The surface covered by this nanobody is a largely hydrophobic stretch of strands and loops, with a helix at its edge, on an HpaII family restriction endonuclease from Sphingobacteriaceae (possibly just one domain of it). None of these binders was made or assayed; all structures and outcomes are predictions.

Target sequence: MYIFVTMLQGLKALYIVIRNGEAICFETNLRAFVRKFEEIEGESRNFDFFYRKFKRERLFKLTLSGKEYTFQKLL

Starting nanobody: EVQLVESGGGLVQPGGSLRLSCAASGRTSSTSIYGWFRQAPGKGRELVASILARRPQTYYPDSVEGRFTISRDNAKRMVYLQMNSLRAEDTAVYYCAALVYDSNYTPTDYWGQGTQVTVSS

A model of the two together, with the target as the first chain:
Amino acid sequence: MYIFVTMLQGLKALYIVIRNGEAICFETNLRAFVRKFEEIEGESRNFDFFYRKFKRERLFKLTLSGKEYTFQKLL
Amino acid sequence: EVQLVESGGGLVQPGGSLRLSCAASGRTSSTSIYGWFRQAPGKGRELVASILARRPQTYYPDSVEGRFTISRDNAKRMVYLQMNSLRAEDTAVYYCAALVYDSNYTPTDYWGQGTQVTVSS
């Protein structure tokens, strides 16, 4: 159950990325999310990649430089 | 399993400050996000602050931005909420919460019992 996430009042979306059980970052705006992930991890796919992916899937995995990340749109 | 216990609530005048504490126990190393929520009588529970368990990122809704500050001390397994410039509309039961991901990336949330904050002249 996602009570914690669904109770994030006023949000239209919540994006999160997790690796090895650690939440690396989250944001309420996809463009900001992609920017912050790239700042923290040093590489990423571009905004359009995430935009198209999240239109089809609320959860997906991506491997970047040998590291596996799980991306979720929680709202 | 994570257990959470809130403390520090009470009665305060408008414009005043309170600091809430949340003691975490159990398998706290698996927590991904801590948060503070509040619930006023007859209303739904709403987030007022969250913090990543092992990174400095925080989040605040517009209603408390600039007035509330979440922090944590992982060595002491404590989460705090500093509430400044309190208003009557901040009156609520405040809950500490933890979001935990398992190996299947299914989040589970754990909640404390709540602590009452009353802002009244």

Numbering runs sequentially along each chain, without an antibody scheme. Mutations were always in the binder, and each step was compared with the baseline, the best design up to then.

## Step 1: Position 50

Ser50Asp changed a CDR2 residue whose contacts were unknown, since the starting nanobody could not be placed reliably on the target. The variant ranked lower. Its placement was also uncertain, leaving no structural explanation.

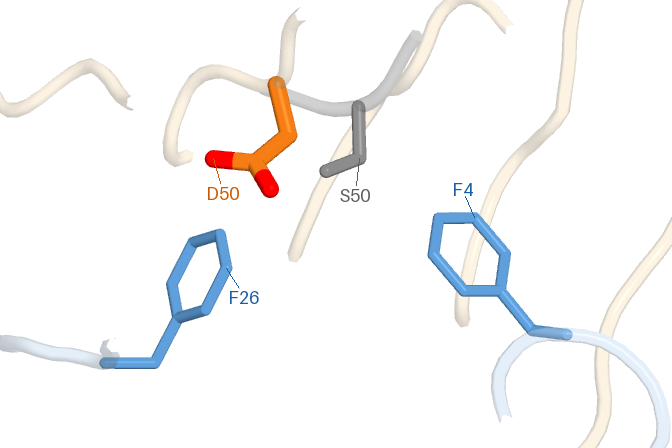
Ser50Asp with target Phe4 and Phe26; close-ups show the old side chain in gray, the new in orange and target residues in blue. Only one of the repeated predictions is pictured each time, with dashes for its possible hydrogen bonds; the discussion ignores those that don't recur across predictions.

## Step 2: Positions 54, 99 and 107

Arg54Tyr + Leu99Phe + Pro107Phe put aromatics into CDR2 and CDR3, again at sites with no known partners. The combination underperformed in silico. Docking stayed ambiguous, and no single mutation could be blamed.

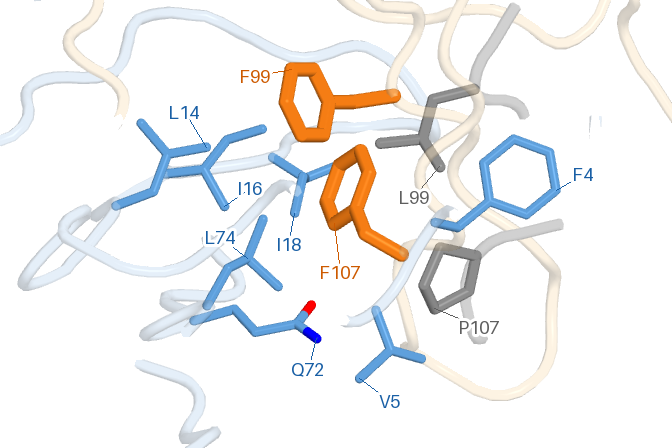
Leu99Phe and Pro107Phe with target Phe4, Val5, Ile16 and Leu74.

## Step 3: Position 105

Tyr105Ser removed a CDR3 ring whose contacts were equally undefined. The ranking hardly moved, and the binding mode remained unresolved.

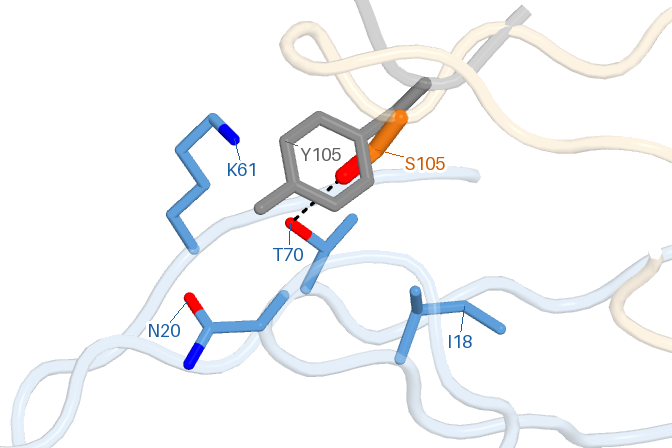
Tyr105Ser with target Ile18, Asn20, Lys61 and Thr70.

## Step 4: Position 101

Tyr101Met replaced another CDR3 tyrosine with no assignable partner. This brought a predicted gain and became the baseline. The nanobody now had a credible pose, with Met101 against target Ile16, Ile18 and Leu74. A flexible, nonpolar chain probably fitted these branched side chains better than a rigid phenol.

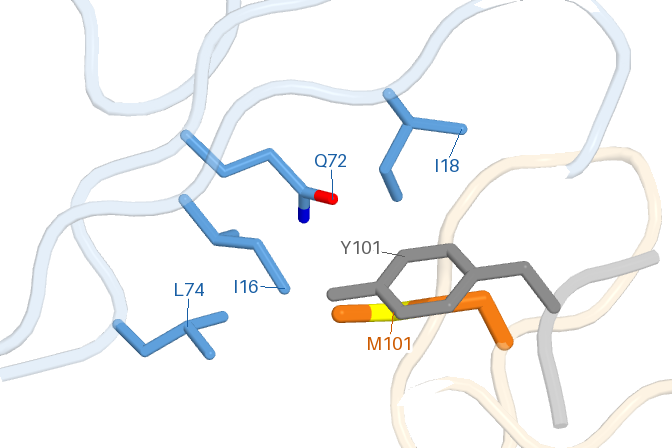
Tyr101Met with target Ile16, Ile18, Gln72 and Leu74.

## Step 5: Position 105

Tyr105Phe took the hydroxyl from a residue that lay against target Ile18, Leu59 and Thr70, hydrogen bonding to Thr70 and, through its backbone, to Gln72. The result was a virtual tie, so tyrosine stayed. Phenylalanine kept the packing without either bond, suggesting that those bonds contributed little.

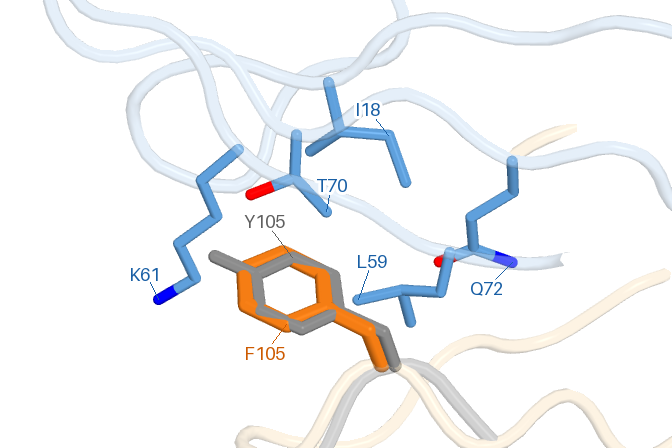
Tyr105Phe with target Ile18, Leu59, Thr70 and Gln72.

## Step 6: Position 107

Pro107Arg altered a CDR3 residue that only grazed target Leu74. A large predicted loss followed, and the pose became unreliable. So marginal a contact did not explain this; proline may have been shaping the loop in this background.

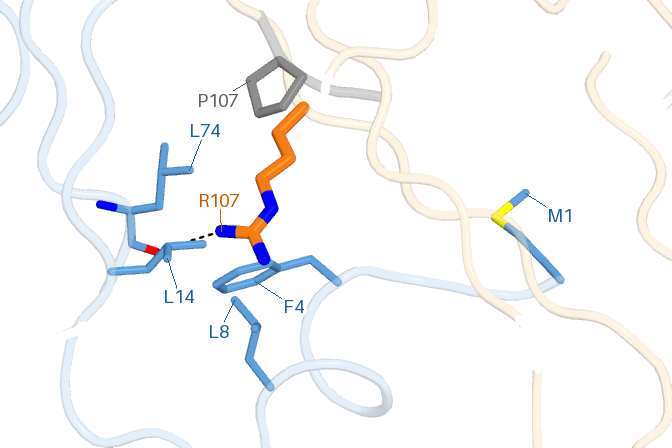
Pro107Arg with target Met1, Phe4 and Leu74.

## Step 7: Positions 55, 99 and 107

Arg55His + Leu99Ala + Pro107Ala changed three contacting residues. Arg55 formed a salt bridge with target Glu22 and leaned on Ile24, Leu99 met Phe4, and Pro107 brushed Leu74. The variant ranked far lower and had no dependable placement. Lost charge pairing, nonpolar bulk or loop rigidity could each have contributed.

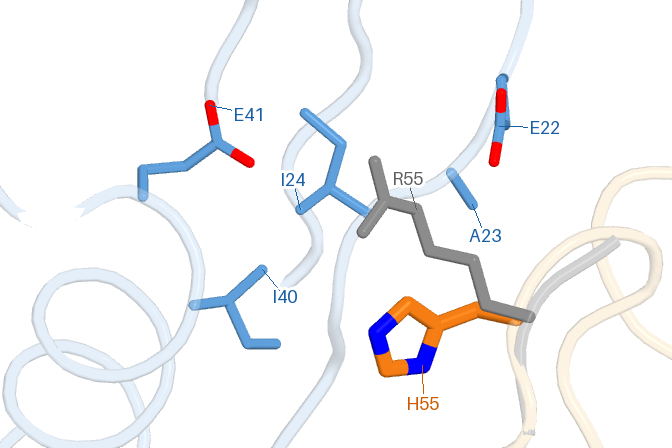
Arg55His, laid onto the earlier design's pose, with target Glu22 and Ile24.

## Step 8: Position 50

Ser50Phe enlarged a residue that touched only target Phe26. It outperformed the baseline in silico and was carried forward. The ring reached Leu8 and Leu14 as well as Phe26, apparently filling hydrophobic space that serine left empty. Nearby, binder Ile33 moved from target Phe26 to Phe4.

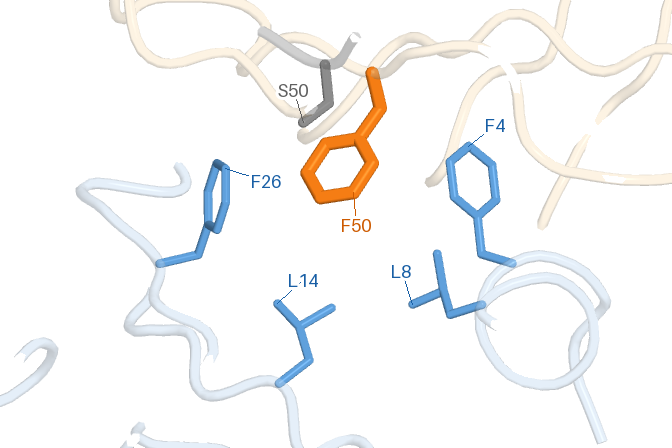
Ser50Phe with target Phe4, Leu8, Leu14 and Phe26.

## Step 9: Position 32

Ser32Asp replaced a CDR1 serine that hydrogen bonded to the backbone of target Gly21. The outcome was a predicted loss. Aspartate found no lasting partner, and the pose shifted, separating binder Ile33 and Phe37 from target Phe4. A larger, charged group may have fitted poorly beside that loop.

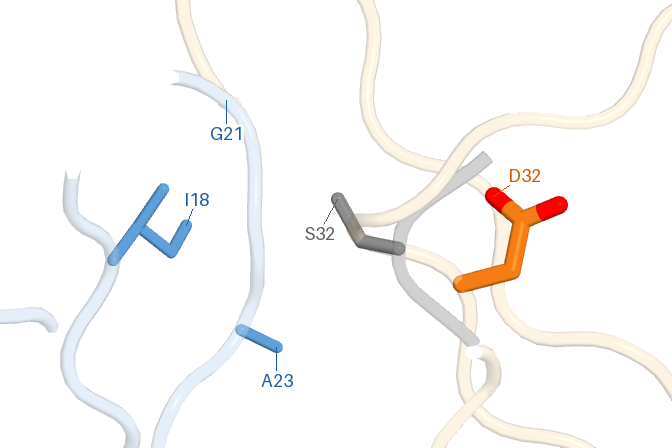
Ser32Asp with target Ile18, Gly21 and Ala23.

## Step 10: Positions 50, 52 and 55

Phe50Ile + Leu52Ile + Arg55Tyr reworked CDR2. Phe50 had contacted target Leu8, Leu14 and Phe26; Leu52 had covered Ala23, Cys25 and Phe26; Arg55 had paired with Glu22 and touched Ile24. Together the mutations underperformed badly in silico. Ile50 kept only Phe26, Ile52 lost Ala23, and Tyr55 lay on Ile24 and Ile40 with no salt bridge. Their separate costs could not be untangled.

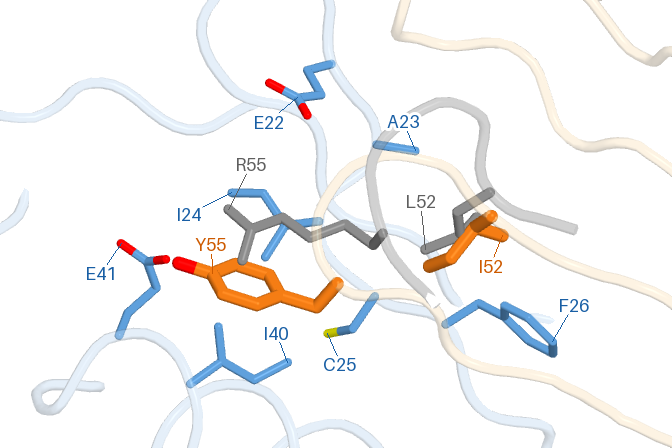
Leu52Ile and Arg55Tyr with target Glu22, Ala23, Ile24, Phe26 and Ile40.

## Step 11: Position 50

Phe50His put a smaller, polar ring where phenylalanine spanned target Leu8, Leu14 and Phe26. The design ranked lower. Histidine held only Phe26 and the pose shifted, suggesting that the site needed hydrophobic bulk more than aromaticity.

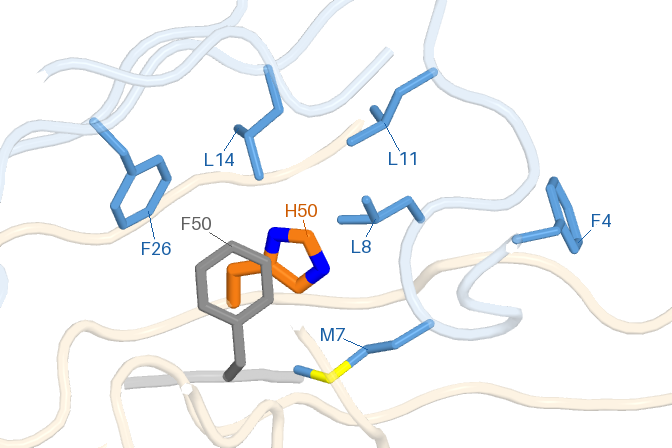
Phe50His with target Leu8, Leu14 and Phe26.

## Step 12: Position 50

Phe50Asn substituted an amide for the ring that met those same leucines and Phe26. Here the predicted loss was large. Again only the Phe26 contact survived and the nanobody moved; a short polar group presumably could not cover the leucines.

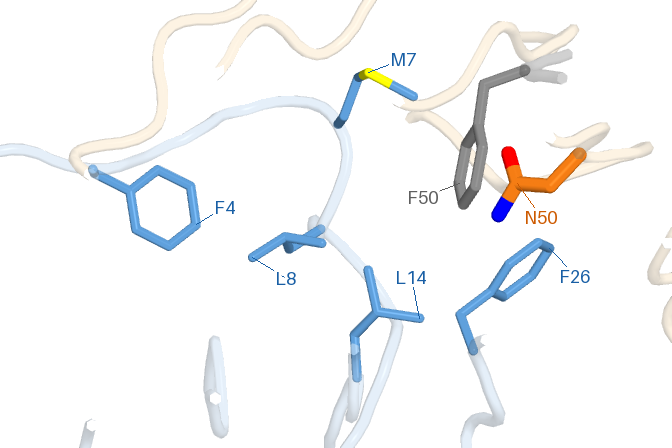
Phe50Asn with target Leu8, Leu14 and Phe26.

## Step 13: Position 105

Tyr105Asn changed a tyrosine that, in the current baseline, no longer touched the target consistently. The variant ranked about level and was not kept. Asparagine was just as disengaged, so probably little was at stake.

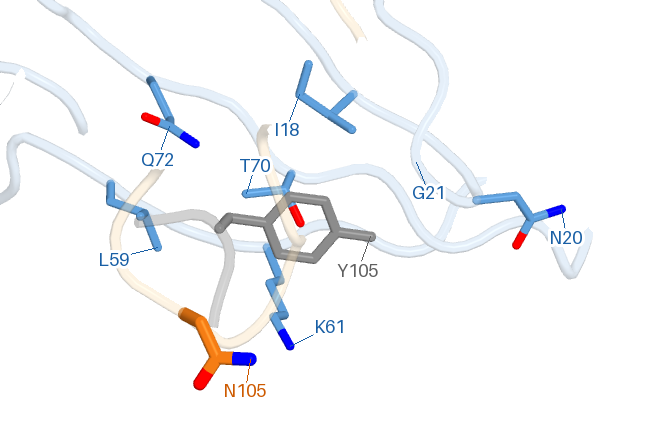
Tyr105Asn with target Ile18, Leu59 and Thr70.

## Step 14: Position 105

Tyr105Phe was repeated on that disengaged tyrosine, now with Phe50 present. This time it ranked higher and became the baseline. Phe105 settled against target Ile18, Leu59 and Thr70, while a shift in pose brought binder Phe50 to target Met7 and Leu11. The likely difference from step 5 was that the ring restored packing that tyrosine had previously supplied itself.

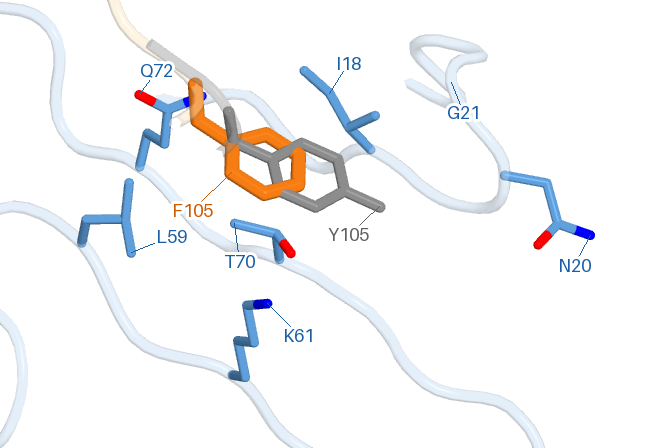
Tyr105Phe with target Ile18, Leu59, Thr70 and Gln72.

## Step 15: Positions 106 to 108

Thr106Ile + Pro107Arg + Thr108Ser rewrote a stretch of CDR3. Thr106 had no regular partner, Pro107 rested on target Ile3 and Val5, and Thr108 skimmed Val5. The trio yielded a predicted gain and was retained.

In a shifted pose, Ile106 contacted target Ile16 and Leu74, and its backbone hydrogen bonded to Gln72. Arg107 only brushed Met1 and Ile3, and Ser108 just reached Ile3. The isoleucine's packing was a plausible cause, but was never isolated. Arg107, so costly in step 6, was evidently tolerable in this setting.

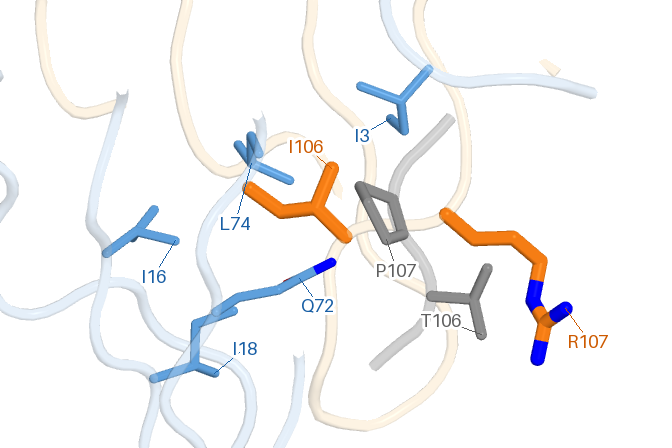
Thr106Ile and Pro107Arg, with the old binder laid onto the new pose, beside target Ile3, Ile16, Gln72 and Leu74.

## Step 16: Position 33

Ile33Leu moved the branch point of a CDR1 side chain touching target Ile16 and Phe26. It outperformed the baseline in silico and replaced it. Leucine kept only Phe26, while binder Asn104 gained a hydrogen bond to the backbone of target Asn20. The local contacts did not explain the gain; the loops may have settled more comfortably.

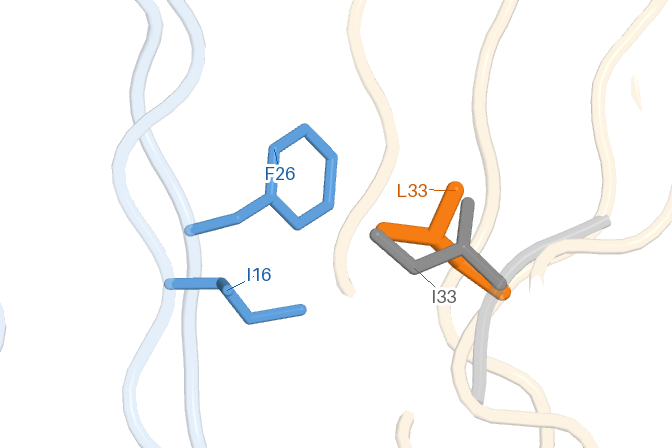
Ile33Leu with target Ile16 and Phe26.

## Step 17: Position 32

Ser32His enlarged a serine that by now lightly touched target Ile16 and Ala23. The variant ranked much lower. Histidine contacted Ile18, Glu22 and Ala23 and hydrogen bonded to the Gly21 backbone, but binder Phe50 lost target Leu11, and binder Asn104 lost its bond to Asn20. As with aspartate, extra size here seemed to disturb contacts elsewhere.

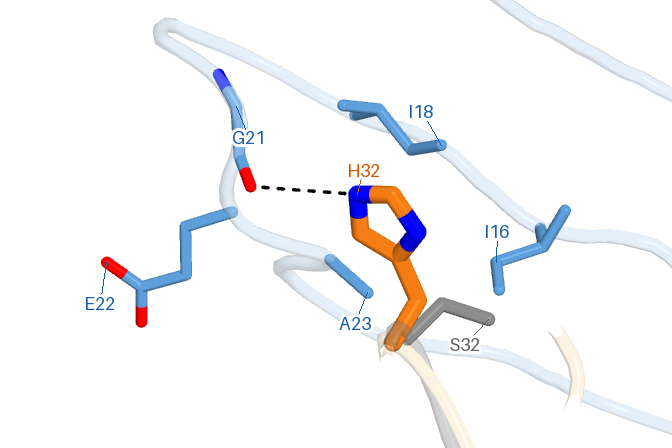
Ser32His with target Ile18, Gly21, Glu22 and Ala23.

## Step 18: Positions 50, 99 and 103

Phe50Met + Leu99Ser + Ser103Asp changed residues that respectively covered target Leu11, Leu14 and Phe26, met Phe4, and grazed Gly21. The set underperformed in silico. Met50 lost Leu11, Ser99 still touched Phe4, and Asp103 made no stable contact. Binder Gly44 and Arg45 also lost contacts along the target's Thr6 to Gln9 loop. Thinner hydrophobic coverage may have been responsible, though no one mutation could be singled out.

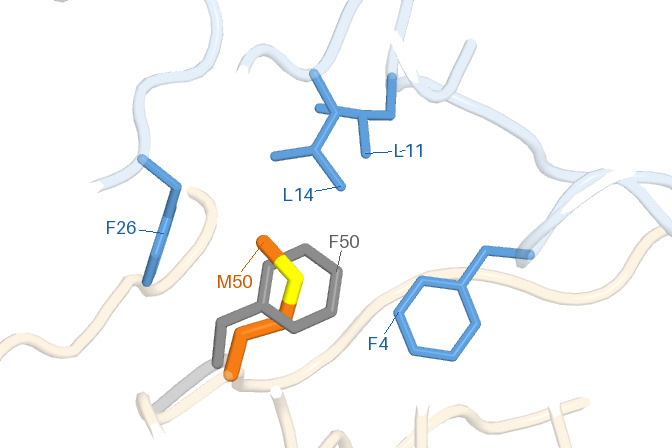
Phe50Met with target Phe4, Leu11, Leu14 and Phe26.

## What the target wants from a binder

The best design came from step 16 and carried Ile33Leu + Ser50Phe + Tyr101Met + Tyr105Phe + Thr106Ile + Pro107Arg + Thr108Ser. It ranked far higher than the start, with a confidently predicted interface.

Final nanobody: EVQLVESGGGLVQPGGSLRLSCAASGRTSSTSLYGWFRQAPGKGRELVAFILARRPQTYYPDSVEGRFTISRDNAKRMVYLQMNSLRAEDTAVYYCAALVMDSNFIRSDYWGQGTQVTVSS

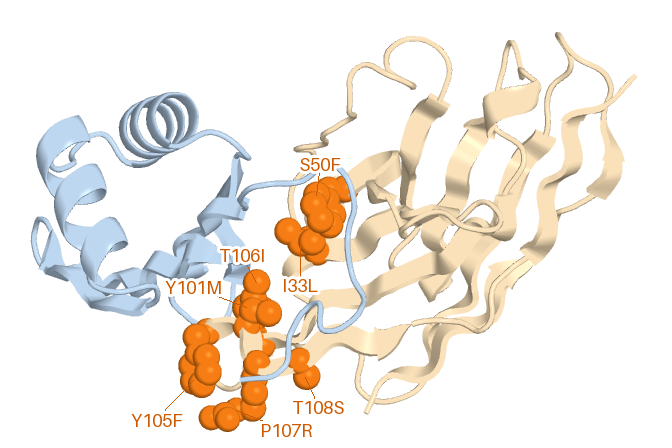
The final complex, with the target in pale blue, the binder in pale orange and side chains differing from the start as orange spheres.

The predictions favored broad hydrophobic coverage. Binder position 50 did best with phenylalanine, spanning target Leu11, Leu14 and Phe26, while Leu33, Leu52 and Tyr59 also gathered around Phe26. In CDR3, the favored residues were nonpolar: Met101 beside target Ile18, Phe105 on Met1 and Leu59, and Ile106, introduced with its neighbors, among Ile3, Ile16, Ile18 and Leu74. Binder Phe37, Leu99 and Trp111 covered target Phe4.

Polar contacts completed the modelled interface, although their individual worth was not established. Binder Arg55 paired with target Glu22, and Arg45, Arg54, Gln57, Asn104 and Asp109 hydrogen bonded to the target backbone.

The predictions argued against polar residues at binder position 50, against replacing the small Ser32 with aspartate or histidine, and against combinations that removed Arg55 or Leu99. At positions 105 and 107, the same mutation fared differently in different backgrounds, so those choices held only alongside the rest of the design.